# Nanobody variants against a Novosphingobium cystatin domain-containing protein

The target is a cystatin domain-containing protein from an unclassified Novosphingobium.

Target sequence, possibly one domain of the protein: MRKVIMAIGLALAPPLTAQSVVGGWSEVPGPALASEVGPAARYAVAHLPKPHGKLKTIVGAERQVVAGMNYRMLLVLSDGKRWRVQVWKKLDGTMQLTHFKRVK

Starting nanobody, numbered sequentially rather than by an antibody scheme: QVKLQESGGGLVQPGGSLRLSCASSVPRSILRYMGWYRQAPGKQRELVAGITNRGGTHYADSVKGRFTISRDDAKNTVFLQMNSLTTEDTAVYYCNAWVRRSGEWYDYWGQGTQVTVSS

Computed backbone of the complex, before any changes:
């Protein structure tokens, strides 16, 4: 009997939800980058630490099936800086920036 | 081993033109992006232009309308046509490439080519 639902669930909820990842990462085809990944890329740039440039291009992206979709992508911004970012697009359509790192 | 080889730099008068080339040894099937950056003495390296493997282009505001990035039919050589040059365009120009190989991303840089705009 698993009775530790509400009170203890607060300590486990986000990590356990992320543990529902069952798929590997696959490359998003180049023709689909703007349409499929564009919203997540714009979301990521809007939430990066300032100051930063504007989004200039999505160099490439990968997707992973979770509860929703994870996108990780390589971006070039208008200031020439390059970023690796990861966005979780949840089943309800909302997004969360889960990882970011400036390249070099 | 990925090699990027820039060429076409040199000395030119203000108002003149130059065409830079970047030849890549990367197979086209794994090449995803090529770009031009430049660095003037005492300044940070800055974006000039870039092109994706699908042909989408982008430019820095300072060169828009004067510079054109393009790719030949073989897709292994990228060009930067530079028109209406000014002394502020003087810099070492670097070619950059991003490839996807064995499930990983790698970036590569050329050694650079000097562009000098001077009377």
């Amino acid at each position: 009997m698993r009775k530790v639902i509400m009170a203890i669930g607060l300590a486990l909820a986000p990590p356990l939800t992320a543990q529902s990842v069952v798929g590997g990462w696959s490359e998003v085809p180049g023709p689909a980058l703007a349409s499929e990944v564009g919203p997540a890329a714009r979301y990521a740039v809007a939430h990066l630490p300032k100051p930063h440039g504007k989004l200039k291009t999505i160099v490439g992206a990968e997707r992973q099936v979770v509860a929703g979709m994870n996108y990780r992508m390589l971006l070039v911004l208008s200031d020439g800086k390059r970023w690796r970012v990861q966005v979780w697009k949840k089943l309800d359509g909302t997004m969360q920036l889960t990882h970011f790192k400036r390249v070099k | 081993q990925v090699k990027l080889q820039e060429s076409g730099g040199g000395l030119v008068q203000p108002g003149g033109s130059l065409r830079l080339s970047c030849a890549s040894s990367v197979p086209r099937s794994i090449l995803r992006y090529m770009g031009w950056y430049r660095q003037a003495p005492g300044k940070q390296r800055e974006l000039v232009a870039g092109i994706t493997n699908r042909g989408g282009t982008h430019y820095a505001d300072s060169v828009k309308g004067r510079f054109t990035i393009s790719r030949d039919d073989a897709k292994n050589t990228v060009f930067l046509q530079m028109n209406s040059l000014t002394t502020e365009d003087t810099a070492v120009y670097y070619c950059n490439a991003w490839v996807r190989r064995s499930g990983e991303w790698y970036d590569y840089w050329g050694q650079g080519t000097q562009v000098t705009v001077s009377s």

All structures and binding outcomes here are computed predictions, and none is a measurement.

## Y33E

The first variant replaces binder Y33 in CDR1 with glutamate, and predicted affinity falls. An aromatic ring gives way to a negative charge, but neither the starting design nor this variant is placed reliably on the target, so no contact explains the loss. The starting design is the running best.

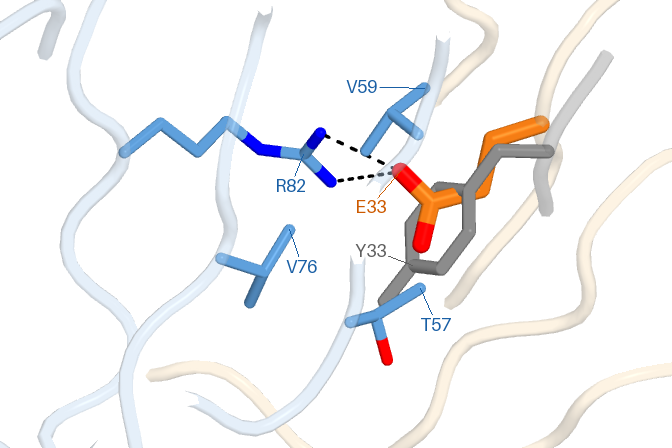
Y33E with target T57, V59, V76 and R82; in all close-ups the old side chain is gray, the new one orange and the target's residues blue. Dashes in these pictures mark polar contacts in a single prediction; the text follows the consensus of the predictions, so the two can differ.

## R32Y

Tyrosine in place of binder R32, the adjacent CDR1 residue, scores below the running best. The mutation trades a flexible, positively charged side chain for a neutral ring. The charge may matter, though that is a guess while the binding mode stays uncertain.

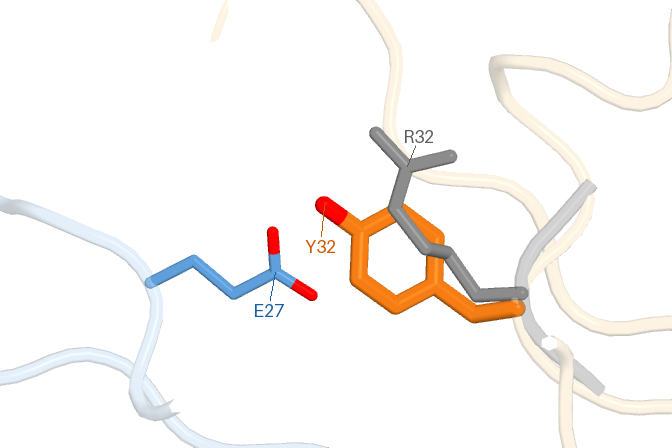
R32Y with target E27, the old binder superimposed on the new pose.

## Y59R

Changing binder Y59 in CDR2 to arginine gives a predicted loss. The new side chain could form salt bridges that tyrosine cannot, but no dependable complex emerges in which to look for one.

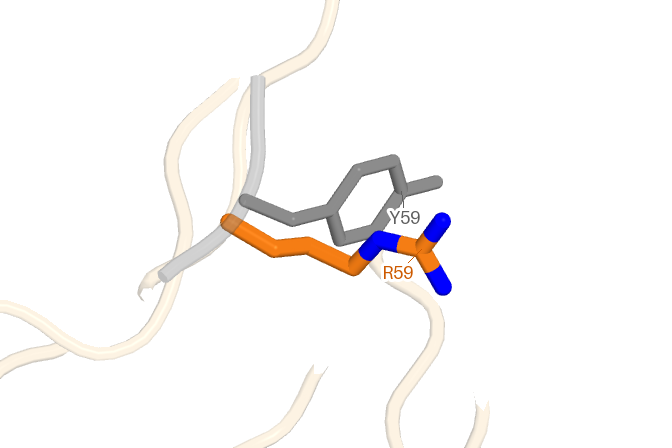
Y59R, with no target residue near enough to draw.

## Y59E

With glutamate at the same CDR2 position, predicted binding is also weaker than in the running best. The placement is again unreliable. Since both charges fare worse, the neutral ring may simply suit this site, perhaps by supporting the nanobody's own structure.

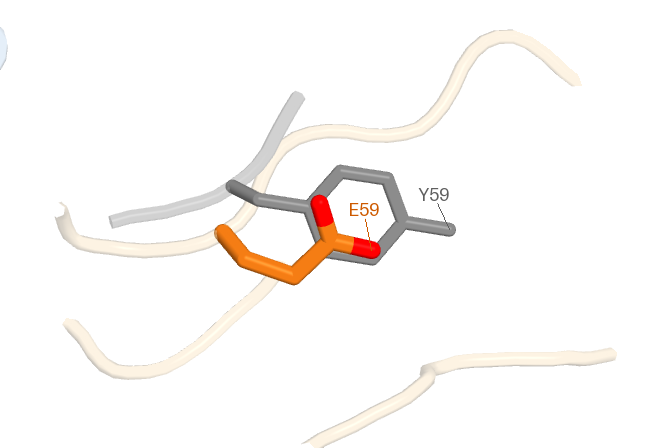
Y59E, with no target residue close enough to show.

## D107S

Serine replaces binder D107 in CDR3, and the modelled interface deteriorates. The side chain stays small and polar but gives up its negative charge. Without a trustworthy pose for either design, the loss cannot be traced to a target partner.

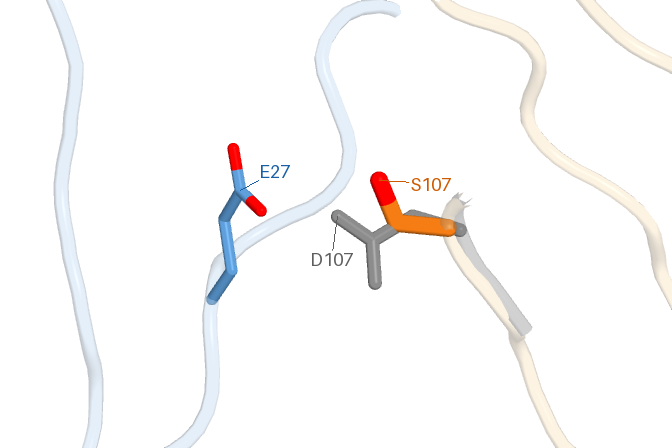
D107S with target E27, the old binder overlaid on the new pose.

## Y33K

Lysine at binder position 33 in CDR1 lowers predicted affinity. The docking remains unresolved, so the explanation is tentative: lysine and glutamate both score below tyrosine, which suggests that losing the ring matters more than the sign of the added charge.

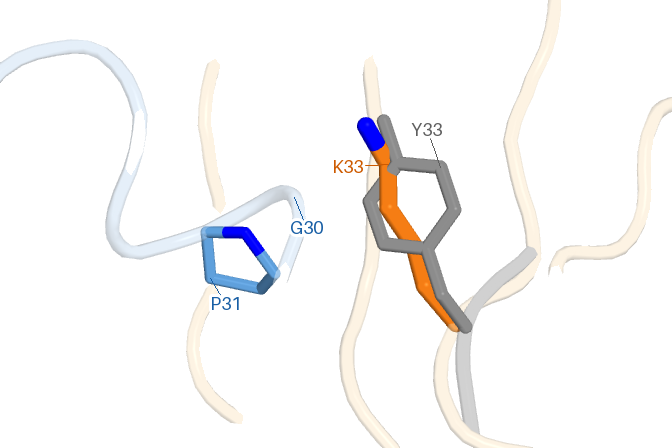
Y33K with target G30 and P31, the old binder superimposed on the new pose.

## W105M

Swapping binder W105 in CDR3 for methionine produces a predicted loss. Methionine is still hydrophobic, but it lacks tryptophan's broad, rigid face and hydrogen-bonding NH. The modelled complex is too uncertain to say which feature is missed.

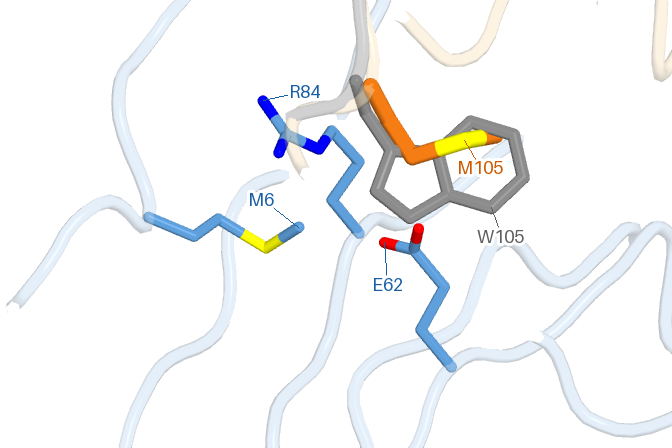
W105M with target M6, E62 and R84, the old binder overlaid on the new pose.

## H58R

Arginine in place of binder H58 in CDR2 scores below the running best. A compact ring becomes a long, positively charged chain, and the nanobody still has no settled position on the target. No contact accounts for the result, and the starting design is kept.

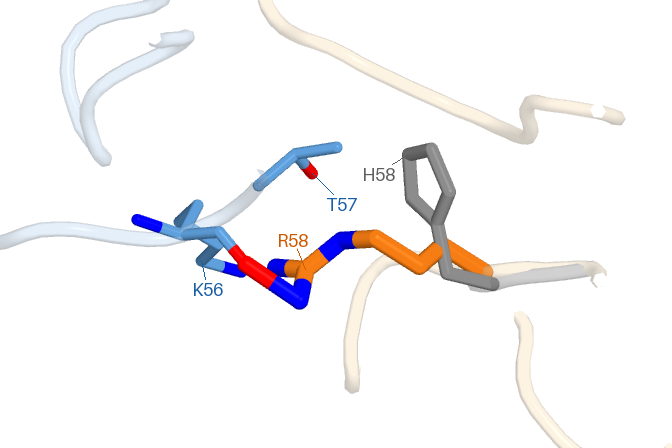
H58R with target K56 and T57, the old binder superimposed on the new pose.

## R100Y

Binder R100 in CDR3 becomes tyrosine, and predicted affinity rises sharply. The nanobody now takes up a defined position, with Y100 resting against target E27 in a loop and E62 in a strand, and hydrogen bonding to E62.

Arginine might seem the natural partner for these acidic residues. However, glutamate also has a short hydrocarbon stretch that a ring can lie against, and tyrosine probably offers a better shape while retaining a polar tip. R100Y is carried forward in the new running best.

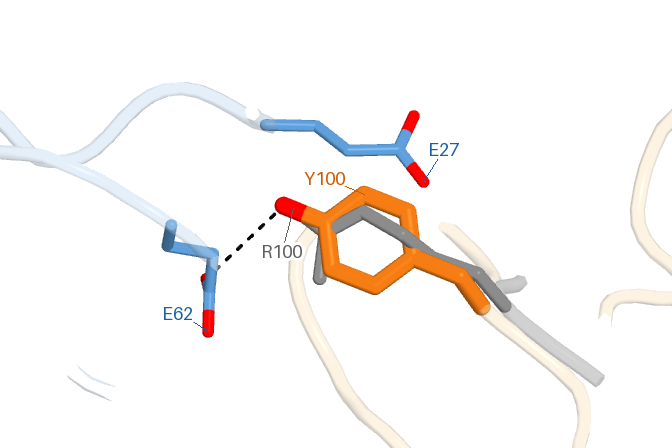
R100Y with target E27 and E62.

## R32T

Threonine at binder position 32 in CDR1 brings a large predicted loss. In the running best, R32 forms a salt bridge with target E27; with T32, the complex can no longer be modelled with confidence. Threonine has neither the reach nor the charge for that pairing. The earlier tyrosine also removes the charge, consistent with a need for a cation here.

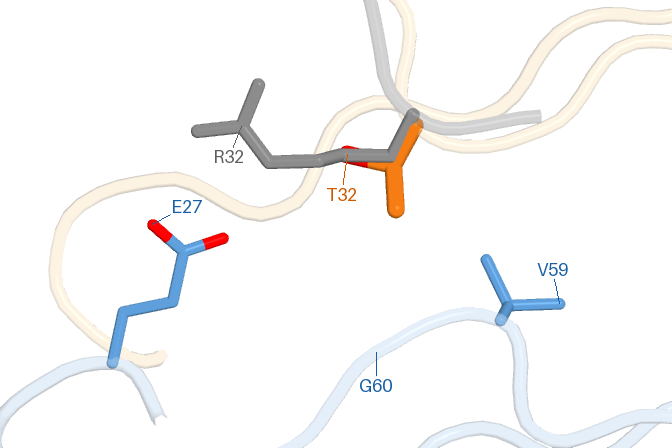
R32T with target E27, V59 and G60, the variant superimposed on the earlier design's pose.

## I30S

When binder I30 in CDR1 becomes serine, the modelled interface deteriorates severely. I30 has no persistent contact with the target, yet the variant loses its defined binding mode, so direct contacts do not explain the result. One possibility is that the hydrophobic isoleucine holds CDR1 in a shape that presents R32 to the target.

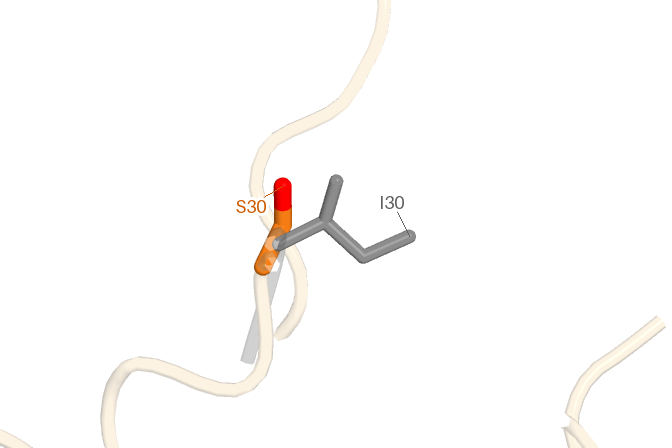
I30S, with the variant overlaid on the earlier design's pose and no target residue near enough to draw.

## R54T

Replacing binder R54 in CDR2 with threonine yields a large predicted gain. Both side chains lie against target G30 and P31, in a helix. The new contacts appear in the framework, where binder L47 meets target V76 and binder D61 forms a salt bridge with target K56.

Glycine and proline offer no charge to complement arginine, and a shorter, neutral residue may let the whole nanobody seat more closely. R54T joins R100Y in the running best.

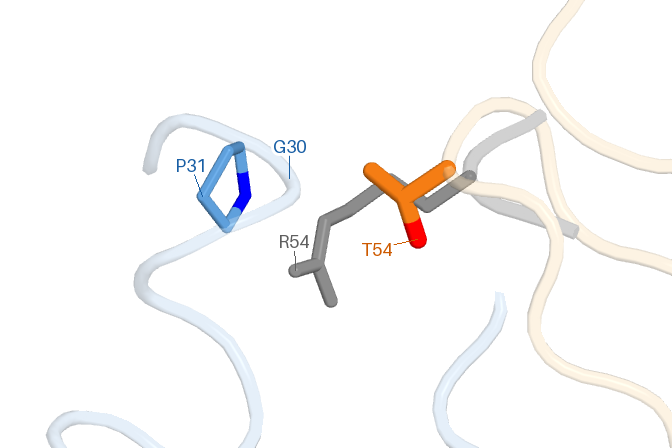
R54T with target G30 and P31.

## T52D

Aspartate in place of binder T52 in CDR2 makes predicted binding much weaker. T52 only grazes target strand residues T57 and I58, and D52 keeps just a faint contact with T57. Binder W98 gains contact with target R82, which does not compensate. The small contact change hardly explains so large a loss; a plausible cost is a carboxylate partly shielded from water with no positive partner.

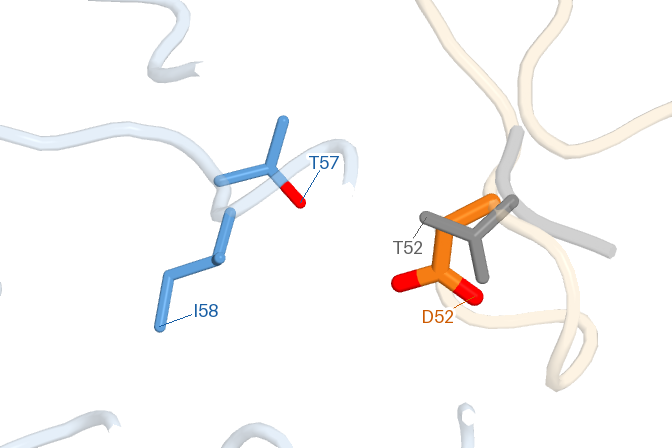
T52D with target T57 and I58.

## Y100N

With asparagine at binder position 100 in CDR3, predicted affinity falls steeply. N100 still hydrogen bonds to target E62, but the ring's packing against E27 and E62 is gone. Elsewhere, binder L47 loses target V76, binder W109 loses target R82, and the salt bridge from binder D61 to target K56 breaks.

A hydrogen bond alone appears insufficient here. As tyrosine outscores both asparagine and arginine, its aromatic surface probably steadies the wider interface.

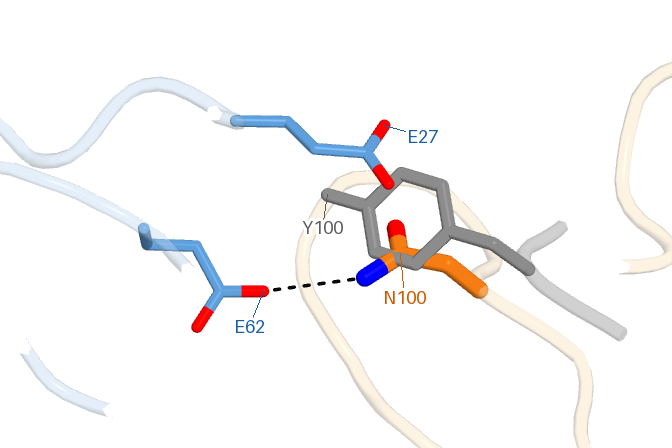
Y100N with target E27 and E62.

## W98F

Binder W98 in CDR3 becomes phenylalanine, and the modelled interface improves. F98 keeps tryptophan's hydrophobic contacts with target V59, L74 and V103 and adds R82. Binder Y33 now also lies against target T57 and V76, and binder N96 hydrogen bonds to target R82, although binder Y100 loses its hydrogen bond to target E62.

The smaller ring seems to cover the same greasy patch while letting its neighbors approach the strands. W98F is carried forward, so the running best now holds R100Y, R54T and W98F.

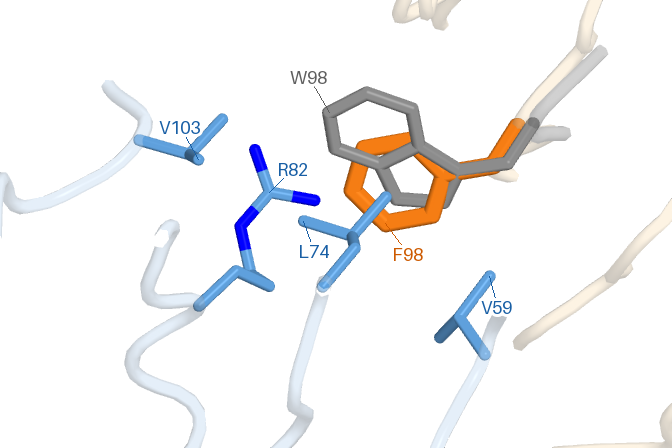
W98F with target V59, L74, R82 and V103.

## F98E

Glutamate at the same CDR3 position scores far below the running best. Where F98 sits among target V59, L74, R82 and V103, the E98 variant has no reliable docking arrangement at all. A negative charge could in principle pair with R82, but the rest of the patch is hydrophobic. It likely needs the nonpolar cover that either aromatic residue supplies.

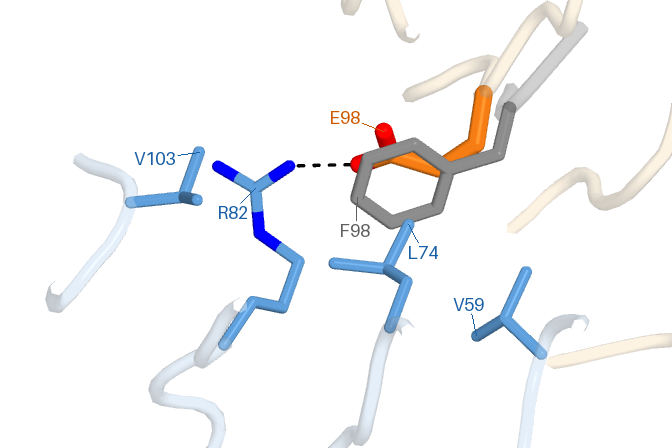
F98E with target V59, L74, R82 and V103.

## T54I

Isoleucine in place of binder T54 in CDR2 leaves predicted affinity essentially unchanged. I54 rests against target G30 and P31 just as threonine does. Both residues are neutral and branched close to the backbone, so the threonine hydroxyl appears dispensable and extra hydrophobicity brings no clear benefit. The running best keeps T54.

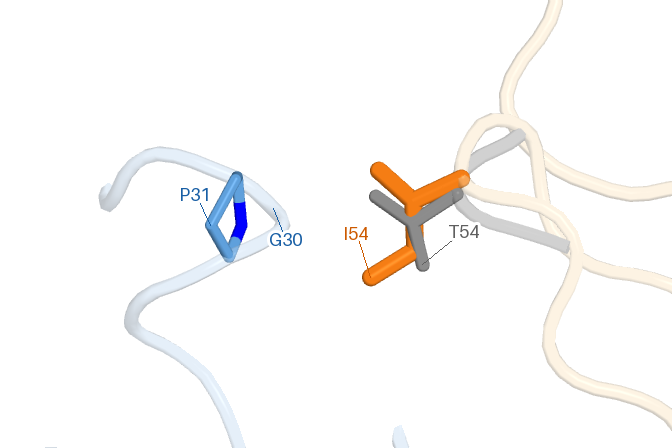
T54I with target G30 and P31.

## R32H

Changing binder R32 in CDR1 to histidine causes a large predicted loss. The salt bridge with target E27 becomes a hydrogen bond. Binder Y100 regains its hydrogen bond to target E62, but binder T54 loses target P31 and binder W109 loses target R82.

Histidine is shorter than arginine and mostly uncharged at neutral pH. Together with the tyrosine and threonine variants, this points to a need for a long, positive side chain.

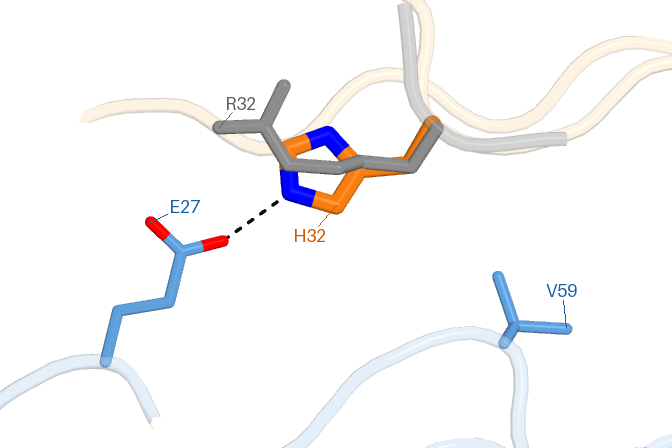
R32H with target E27 and V59.

## The resulting design

The best design overall carries R100Y, R54T and W98F. It scores far above the starting nanobody, and its interface is modelled with confidence.

Final sequence: QVKLQESGGGLVQPGGSLRLSCASSVPRSILRYMGWYRQAPGKQRELVAGITNTGGTHYADSVKGRFTISRDDAKNTVFLQMNSLTTEDTAVYYCNAFVYRSGEWYDYWGQGTQVTVSS

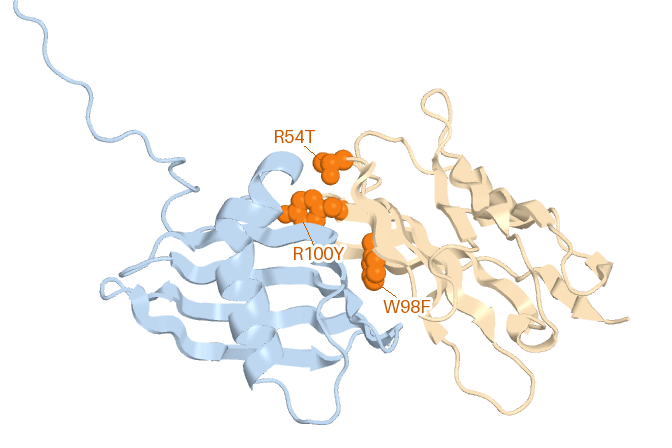
The whole final complex, with the target pale blue, the binder pale orange and the side chains that differ from the start as orange spheres.

## What this target wants from a binder

The predictions favor aromatic cover over the target's hydrophobic strand surface. Binder position 98 faces target V59, L74 and V103, and does better with phenylalanine than tryptophan and very poorly with glutamate. Binder Y33 covers target T57, V59 and V76, while binder W105 lies over target V59, G60 and L74 and hydrogen bonds to E62. These contacts may explain why replacing either ring scores lower, although those variants precede any reliable pose.

At target E27 and E62, the predictions favor arginine at binder position 32 for the salt bridge and tyrosine at 100 for packing. The hydrogen bond from position 100 seems secondary, since the best design lacks it. Against target G30 and P31, a compact neutral residue suits binder position 54, with threonine and isoleucine about equal.

The target's basic residues have acidic partners in the final model: target K56 pairs with binder D61, and target R82 with binder D107, supported by binder Y37, N96, F98 and W109. Binder H58 and the Y59 backbone also meet target K56. Binder K64 and R45 sit near the like charges of target K56 and R82, respectively, but their cost is untested.

The predictions argue against charged replacements at binder positions 33, 52, 58, 59 and 98, against arginine at 54 or 100, and against removing the charge at 32 or 107. They also favor keeping binder I30, even though it has no lasting contact with the target.